Biochemist: The target is a hemerythrin domain-containing protein from a Planctomycetaceae bacterium.

Target sequence: MNSTQNYVLSLEQEHEQLEQEILEWRRWWNELSQLGEPHFGEMGRRLSHFRDRLSQHFQHEEFRGPLAGRNDPETAGVWREHAQLVGQLDQLVNRLHRCGPDVGCWGQARRDFEEFLDRLHLHEANEARLIDEE

Starting nanobody, numbered sequentially rather than by an antibody scheme: QVQLVESGGGLVQAGGSLRLSCAASGFTGPIYYSAWYRQAPGKEREWVAAIGWFEGLTKYADSVKGRFTISRDNAKNTVYLQMNSLKPEDTAVYYCYVISLDDYWGQGTQVTVSA

Structure prediction before any mutation:
């Protein structure tokens, strides 16, 4: 059953907003890392906000999107990837809250976020392929 | 260790009700997605209903809409399936499915609906 309702258009808007948040997060990261420790809390807070928005977006895809209600193993795999991505981001947010003034911790968190984004990108490409093939 | 313990199955006459429970324990992270599946003899396992981490998001297979209600109790880490107006074609083994950092299946509980 294909549900091409106004809600599908809302999911596309959510995706665009998340992409803008990623770009903004990278810009803030670059600026704040040059300003030092007093601003690390802001990065953690912004990443936590992004994690919440991504998690909500994944839930909307799972229940209201084009793959919602499907019974096949590939779709179940997509939902498992959603959980894994959110969990990865949870771990990153927790690390940022614990870094304090430690520049090494901060640097590793930036590298981990970029790895997360690469994984998210691959996931989105695979999800798009499944939607087009079905 | 992760455990899913299903209960509430049994034999019931058509038109009756059952409530299935799936108690989840041993997870190191939150539960992001829960669902019930069922498998009748000689048939493929099919998705029945799902409930998401955020309250209020649910979806049902067309064959059970209006008769079945999925819900969860976050404090008990338990997912429920309230099955009303049961029909003989609802006869199946019902499986709990949970996604956290990995996915997990319960052992199944038999539901038998007699005519």
């Amino acid at each position: 059953m294909n549900s091409t309702q106004n809600y599908v258009l809302s999911l596309e808007q959510e995706h665009e907003q998340l992409e803008q948040e990623i770009l903004e997060w990278r810009r803030w990261w670059n600026e704040l890392s040059q300003l030092g420790e007093p601003h690390f809390g802001e990065m953690g807070r912004r990443l936590s906000h992004f994690r919440d928005r991504l998690s909500q977006h994944f839930q909307h895809e799972e229940f209201r999107g084009p793959l919602a209600g499907r019974n096949d193993p590939e779709t179940a795999g997509v939902w498992r990837e959603h959980a894994q991505l959110v969990g990865q981001l949870d771990q990153l947010v927790n690390r940022l809250h614990r870094c304090g003034p430690d520049v090494g911790c901060w640097g590793q968190a930036r590298r981990d976020f970029e790895e997360f984004l690469d994984r998210l990108h691959l996931h989105e490409a695979n999800e798009a392929r499944l939607i087009d093939e079905e | 260790q992760v455990q899913l313990v299903e209960s509430g199955g049994g034999l019931v006459q058509a038109g009756g009700s059952l409530r299935l429970s799936c108690a989840a324990s041993g997870f190191t992270g939150p539960i992001y997605y829960s669902a019930w599946y069922r498998q009748a003899p000689g048939k493929e396992r099919e998705w029945v209903a799902a409930i998401g981490w955020f309250e209020g998001l649910t979806k049902y297979a067309d064959s059970v809409k209006g008769r079945f209600t999925i819900s969860r109790d976050n404090a008990k880490n338990t997912v429920y399936l309230q099955m009303n107006s049961l029909k003989p074609e609802d006869t199946a083994v019902y499986y709990c499915y949970v996604i956290s950092l990995d996915d997990y299946w319960g052992q199944g509980t038999q539901v038998t609906v007699s005519a």

Structural biologist: Every structure and binding verdict here comes from computation, not from experimental measurement.

Biochemist: The first round is p.Leu101Gln in the binder's CDR3, where the leucine grazes the target's Gln84 and Gly87. What happens?

Structural biologist: The variant is predicted to bind worse, with no reliable pose. The leucine's faint contacts do little to explain that. The starting design remains the reference.

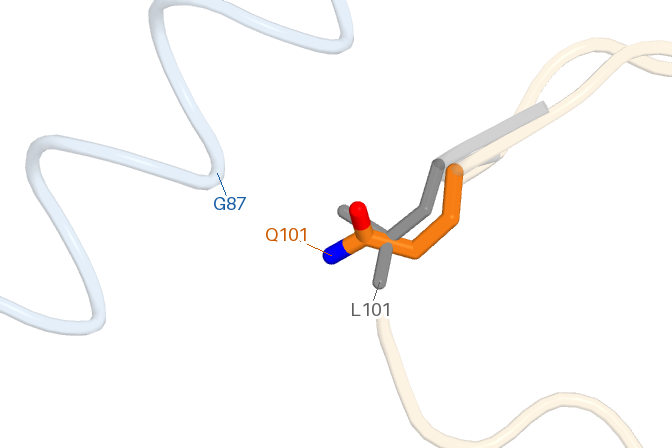
The p.Leu101Gln change near target Gly87, with the old side chain gray, the new one orange and target residues blue. These views use one predicted model apiece and draw its polar contacts as dashes; some don't hold up in repeat predictions, and the text doesn't count them.

Biochemist: What about p.Ile99Val? This CDR3 isoleucine rests against the target's Trp79 and Arg80.

Structural biologist: It is predicted to weaken binding and is dropped. The placement becomes uncertain. Valine is one carbon shorter, so it may cover that surface less well.

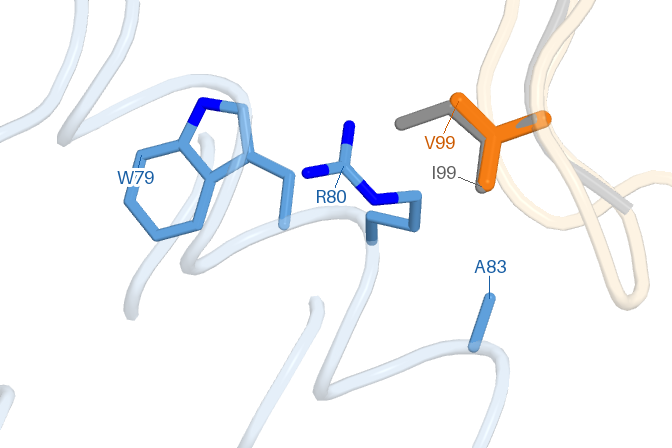
The p.Ile99Val variant laid onto the earlier pose, with target Trp79, Arg80 and Ala83.

Biochemist: In CDR2, Ala50 sits against the target's Phe63. How does p.Ala50Met fare?

Structural biologist: We expect a weaker binder, so alanine stays. No convincing complex emerges. Methionine can pack well with aromatic rings, but there may be little room here.

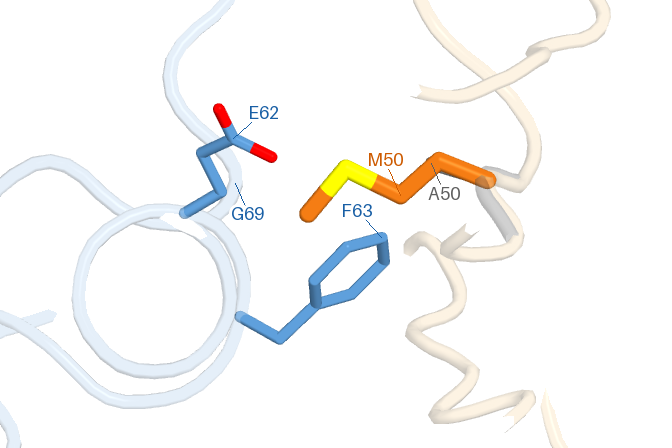
The p.Ala50Met variant laid onto the earlier pose, with target Glu62, Phe63 and Gly69.

Biochemist: And p.Ala50Trp, at that same contact with target Phe63?

Structural biologist: This is also predicted to bind worse, without a dependable pose, and is discarded. Both a flexible and a rigid large side chain lose, suggesting that the space suits a small one.

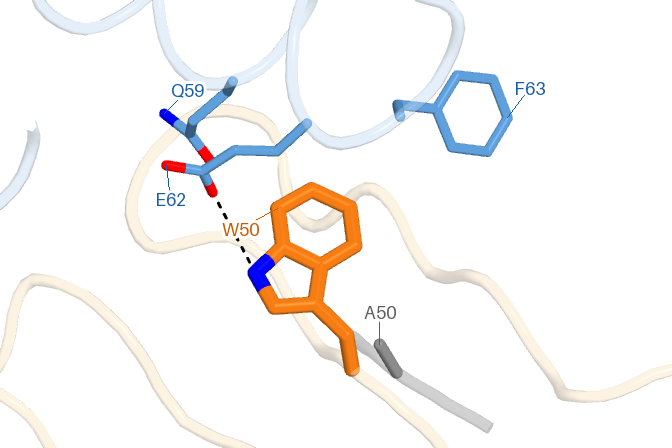
The p.Ala50Trp change with target Gln59, Glu62 and Phe63.

Biochemist: What does p.Ile99Tyr do in place of the isoleucine lying on target Trp79 and Arg80?

Structural biologist: Predicted binding is about the same, and the reference stands. However, the nanobody adopts a different pose, with Tyr99 just brushing target His15. That is no evidence that tyrosine fits the original site.

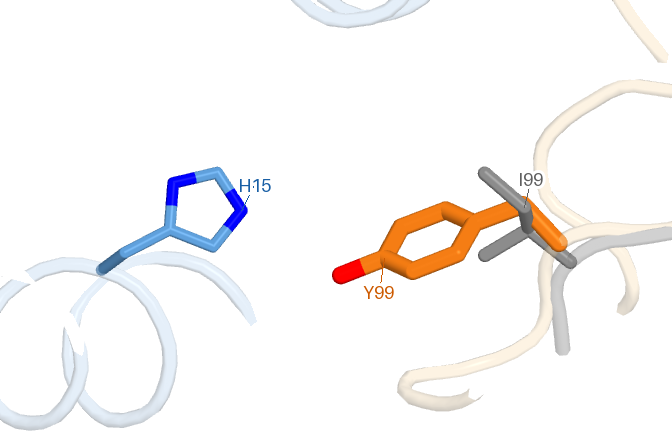
The p.Ile99Tyr change near target His15, with the old binder laid onto the new pose.

Biochemist: Next is p.Leu57Tyr in CDR2. The leucine nestles against the target's Gln59, His60 and Phe63.

Structural biologist: That change is predicted to weaken binding, so leucine stays. The model cannot settle on a pose. A long, flat ring may fit this patch less well than leucine's forked tip.

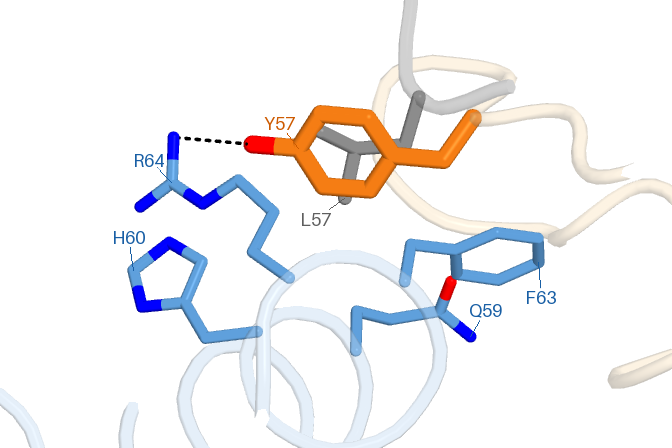
The p.Leu57Tyr change with target Gln59, His60, Phe63 and Arg64.

Biochemist: Now p.Ala50Leu, p.Trp53Asn and p.Lys59Phe come together in CDR2. On the target, Ala50 meets Phe63, Trp53 skims Gln59, and Lys59 lies along Phe63 and Ala68.

Structural biologist: The combination is expected to be a weaker binder and is set aside. Its docking is uncertain. Crowding at binder position 50 would fit the earlier rounds, but any of the three could be responsible.

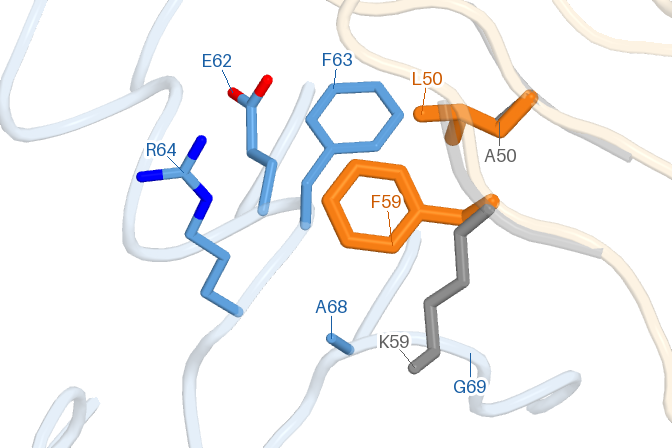
The p.Lys59Phe and p.Ala50Leu changes laid onto the earlier pose, with target Glu62, Phe63, Arg64, Ala68 and Gly69.

Biochemist: What about p.Phe54Tyr and p.Lys59Val in CDR2, with p.Tyr97Ile in CDR3? Phe54 covers target Ser55 and Gln59, Lys59 contacts target Phe63 and Ala68, and Tyr97 grazes target Ala76 and Arg80.

Structural biologist: Together they are predicted to weaken binding, and none is kept. No trustworthy pose appears. Valine lacks lysine's long hydrocarbon stem, which might cost packing, though its effect is not isolated.

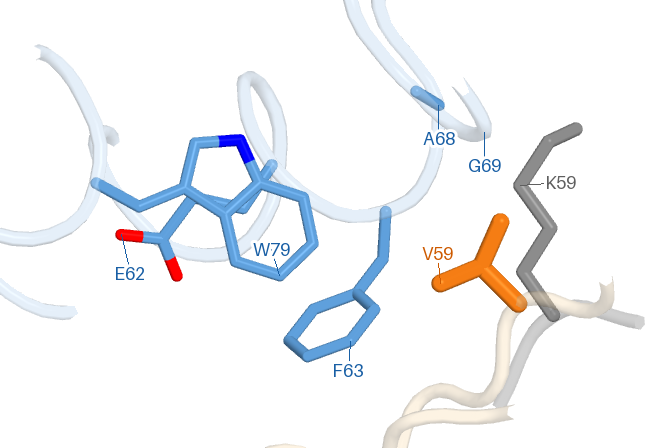
The p.Lys59Val change with target Glu62, Phe63, Ala68, Gly69 and Trp79.

Biochemist: In CDR3, Asp102 makes only glancing contact with target Arg80. How does p.Asp102Ile do?

Structural biologist: It is predicted to bind worse, so aspartate stays. The complex is poorly defined. Losing a negative charge near arginine could matter, as could loop shape, but so slight a contact cannot tell us.

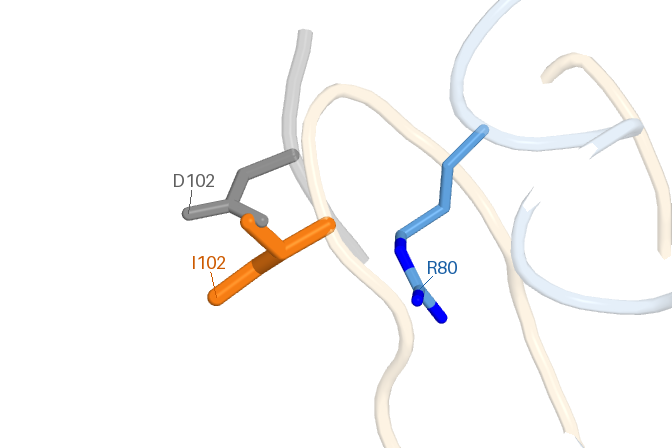
The p.Asp102Ile change near target Arg80.

Biochemist: Then come p.Tyr32Val and p.Tyr97Gly. Tyr32, in CDR1, leans on target Ala83 and Val86 and hydrogen-bonds to Asp90. Tyr97 lightly touches target Ala76 and Arg80.

Structural biologist: A weaker binder is expected, and the pair is dropped. There is no firm placement. Removing two aromatic rings may cost both interface packing and support for the loops.

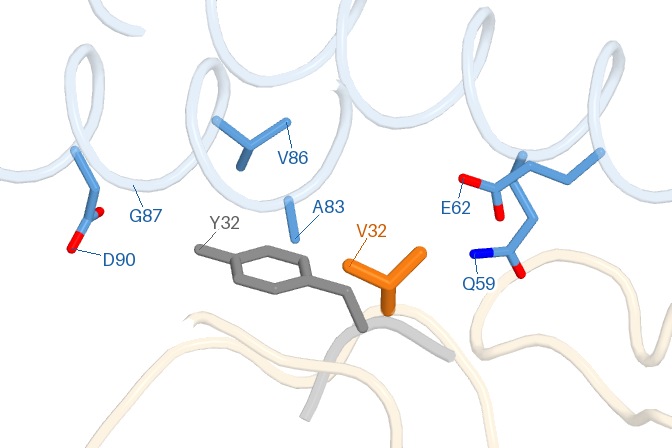
The p.Tyr32Val change with target Gln59, Glu62, Ala83, Val86, Gly87 and Asp90.

Biochemist: Take p.Tyr32Ser, p.Leu57Pro and p.Asp103Gly. On the target, Tyr32 contacts Ala83, Val86 and Asp90, Leu57 meets Gln59, His60 and Phe63, and CDR3's Asp103 forms a salt bridge with Arg80.

Structural biologist: This set is predicted to weaken binding, leaving the reference unchanged. No pose is credible. With a ring, a hydrophobic contact and a charge pair all altered, the cause could lie in any loop.

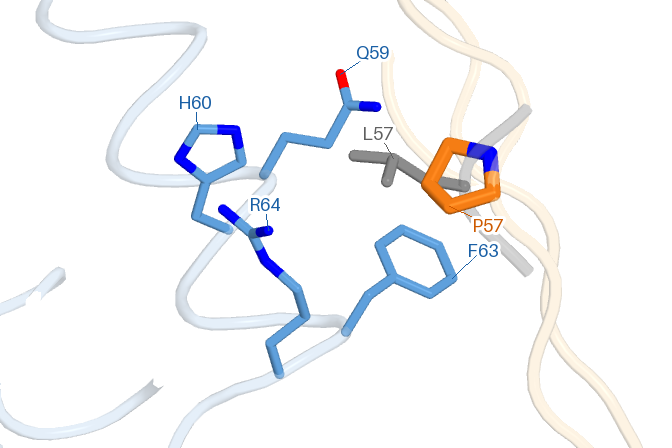
The p.Leu57Pro change with target Gln59, His60, Phe63 and Arg64.

Biochemist: What if p.Leu57Pro comes with p.Ile99Ser and p.Asp103Asn? Leu57 touches the same target patch around Phe63, Ile99 lies on target Trp79 and Arg80, and Asp103 pairs with that arginine.

Structural biologist: The variant is predicted to bind worse and is not kept. Its position is again unresolved. Proline constrains the backbone, serine offers little hydrophobic surface, and neutral asparagine cannot form a salt bridge. Each might contribute.

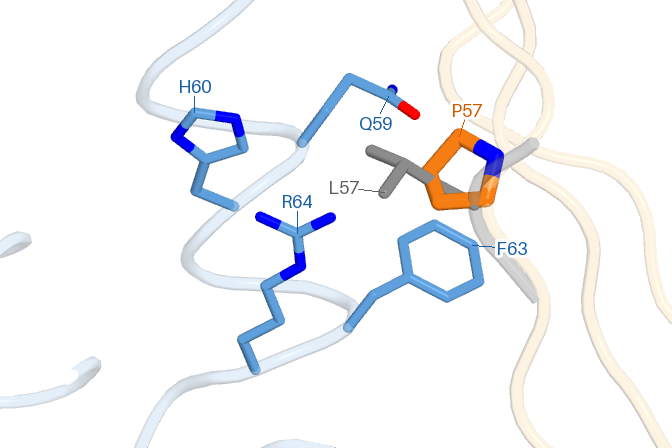
The p.Leu57Pro change laid onto the earlier pose, with target Gln59, His60, Phe63 and Arg64.

Biochemist: Next are p.Tyr33Arg in CDR1 and p.Ile51Trp in CDR2. Tyr33 sits against target Glu62, Phe63 and Trp79, while Ile51 only brushes Phe63.

Structural biologist: The pair is predicted to strengthen binding and becomes the reference. Arg33 forms a salt bridge with target Glu62 while still packing against Phe63 and Trp79. Trp51 remains marginal to the interface. Binder Tyr32 also leaves target Val86, gaining contact with Gln59 and Glu62 and a hydrogen bond to the latter. Arginine plausibly suits an acid flanked by aromatic rings, offering both charge and a long stem, but neither change is tested alone.

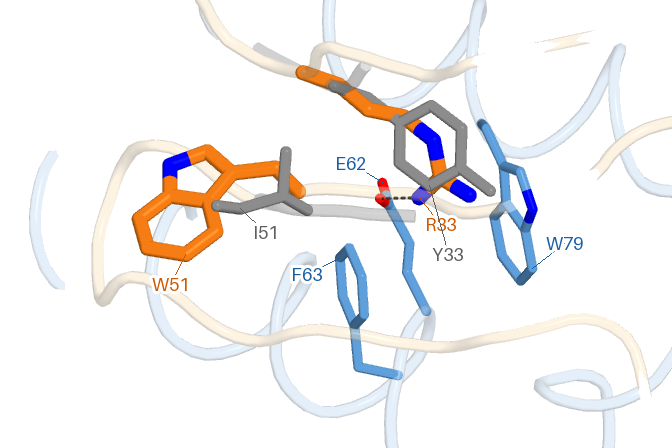
The p.Tyr33Arg and p.Ile51Trp changes with target Glu62, Phe63 and Trp79.

Biochemist: On that reference, what do p.Tyr32Thr and p.Phe54Arg do? Tyr32 now hydrogen-bonds to target Gln59 and Glu62 and contacts His82 and Ala83. Phe54 covers target Asp52, Ser55, Gln56 and Gln59.

Structural biologist: The result is expected to be a much weaker binder, so both rings stay. No reliable complex forms in the model. The loss of two broad packing surfaces probably outweighs any attraction between the new arginine and target Asp52.

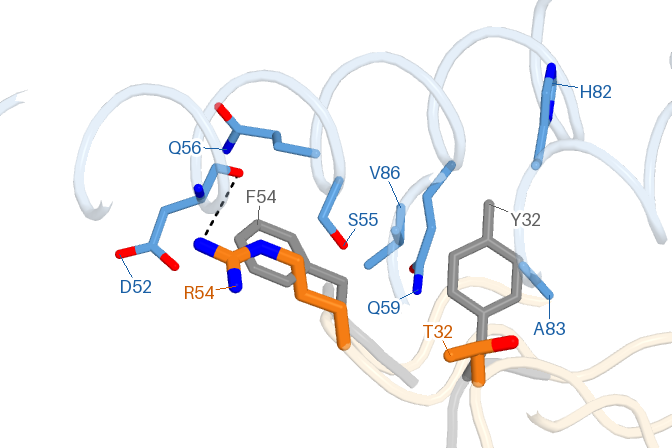
The p.Tyr32Thr and p.Phe54Arg changes with target Asp52, Ser55, Gln56, Gln59, His82, Ala83 and Val86.

Biochemist: Now p.Pro30Arg in CDR1 joins p.Ile99Leu and p.Leu101Gln. Pro30 has no steady target contact, Ile99 rests on target Arg80 and Ala83, and Leu101 grazes target Gly87.

Structural biologist: This design is predicted to bind better and takes over as the reference. Arg30 makes a salt bridge with target Asp90, although it also approaches the like-charged Arg51. Leu99 reaches target Trp79 as well as Arg80 and Ala83, and Gln101 skims Ala83, Gln84 and Gly87. Binder Trp53 gains a backbone hydrogen bond to target Gln59.

The added charge pair and wider packing may explain the gain, but credit cannot be divided. Since p.Leu101Gln alone loses in the starting design, it is either offset here or dependent on its surroundings.

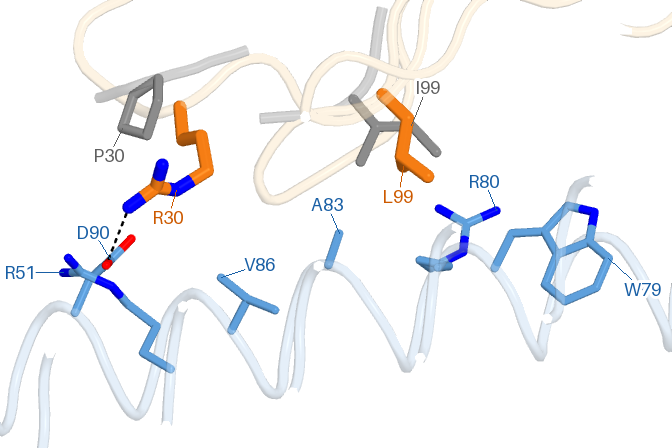
The p.Ile99Leu and p.Pro30Arg changes with target Arg51, Trp79, Arg80, Ala83, Val86 and Asp90.

Biochemist: How about p.Leu57Ile? The leucine now contacts target Gln59, His60, Phe63 and Arg64.

Structural biologist: Despite the equal size, it is predicted to weaken binding, and leucine stays. Ile57 keeps only target Phe63 and Arg64. Framework Trp47 also loses its packing with target Gly69 and a backbone hydrogen bond to Asn71. Shape seems to matter here: isoleucine branches nearer the backbone, and tyrosine fares poorly too.

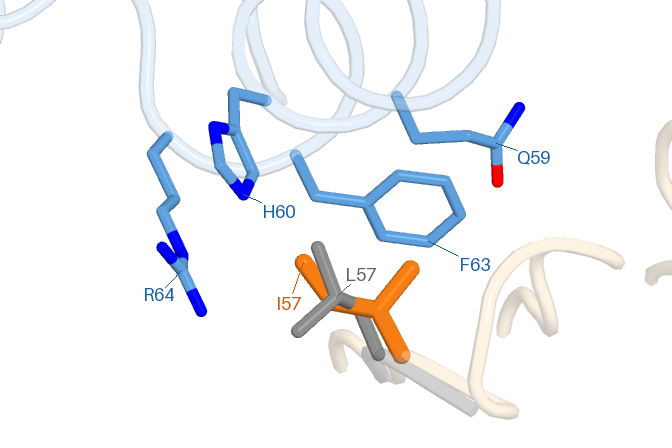
The p.Leu57Ile change with target Gln59, His60, Phe63 and Arg64.

Biochemist: And p.Tyr32Trp? The tyrosine lies against target Gln59, Glu62, His82 and Ala83, with a hydrogen bond to Glu62 and a backbone one to Gln59.

Structural biologist: It is expected to be a stronger binder and is adopted as the reference. Trp32 keeps those interactions and adds target Ser55, Phe58 and Val86. Binder Arg30 now also meets target Val86, and Gln101 hydrogen-bonds to the backbone of target Ala83. The larger ring probably fills the space between helices better while still donating a hydrogen bond. That fits the losses with smaller residues here, though those all come with other changes.

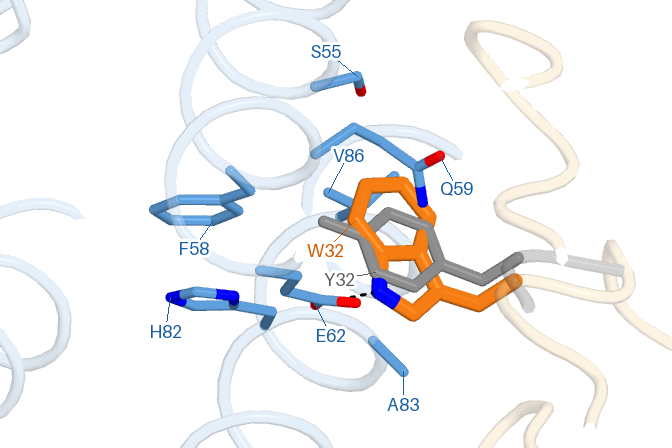
The p.Tyr32Trp change with target Ser55, Phe58, Gln59, Glu62, His82, Ala83 and Val86.

Biochemist: What about p.Phe54Trp with p.Leu99Tyr? Phe54 covers target Asp52, Ser55, Gln56 and Gln59, and Leu99 meets target Trp79, Arg80 and Ala83.

Structural biologist: They are predicted to weaken binding greatly and are dropped. The pose becomes uncertain. Either larger ring might crowd the interface. Tyrosine at binder position 99 earlier accompanies a different pose, which hints at a poor fit without settling the cause.

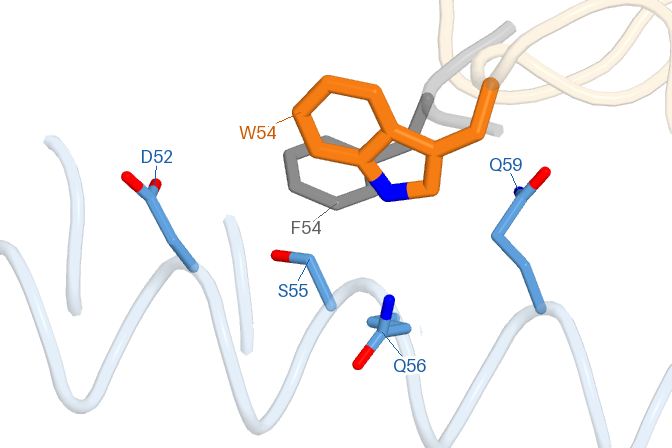
The p.Phe54Trp change laid onto the earlier pose, with target Asp52, Ser55, Gln56 and Gln59.

Biochemist: Which design comes out best overall?

Structural biologist: It is the one carrying p.Pro30Arg, p.Tyr32Trp, p.Tyr33Arg, p.Ile51Trp, p.Ile99Leu and p.Leu101Gln. It is predicted to bind far better than the start, with a confidently modelled interface.

Final sequence: QVQLVESGGGLVQAGGSLRLSCAASGFTGRIWRSAWYRQAPGKEREWVAAWGWFEGLTKYADSVKGRFTISRDNAKNTVYLQMNSLKPEDTAVYYCYVLSQDDYWGQGTQVTVSA

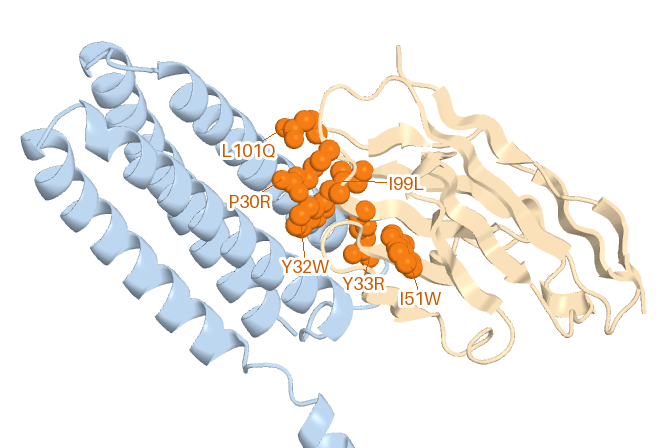
The whole final complex, with the target pale blue, the binder pale orange and side chains that differ from the start as orange spheres.

Biochemist: So what does this target want from a binder?

Structural biologist: The predictions favor a large aromatic at binder position 32, where tryptophan spans the target's helices from Phe58 to Val86 and hydrogen-bonds to Glu62. That is the only gain traced to a single change. They also favor complementary charges: binder Arg33 with target Glu62, Arg30 with Asp90, and Asp103 with Arg80.

Around target Phe63, the favored binder has a small Ala50, leucine at 57 and the long stem of Lys59. Its Phe54 covers the helix around target Ser55, while Leu99 supplies a medium-sized hydrophobic contact with target Trp79, Arg80 and Ala83.

The predictions disfavor bulk at binder position 50, tyrosine or isoleucine at 57, valine at 99 and isoleucine in place of Asp102. Shrinking position 32, replacing Phe54 or Lys59, and neutralizing Asp103 also look unfavorable, though that evidence comes only from combined changes.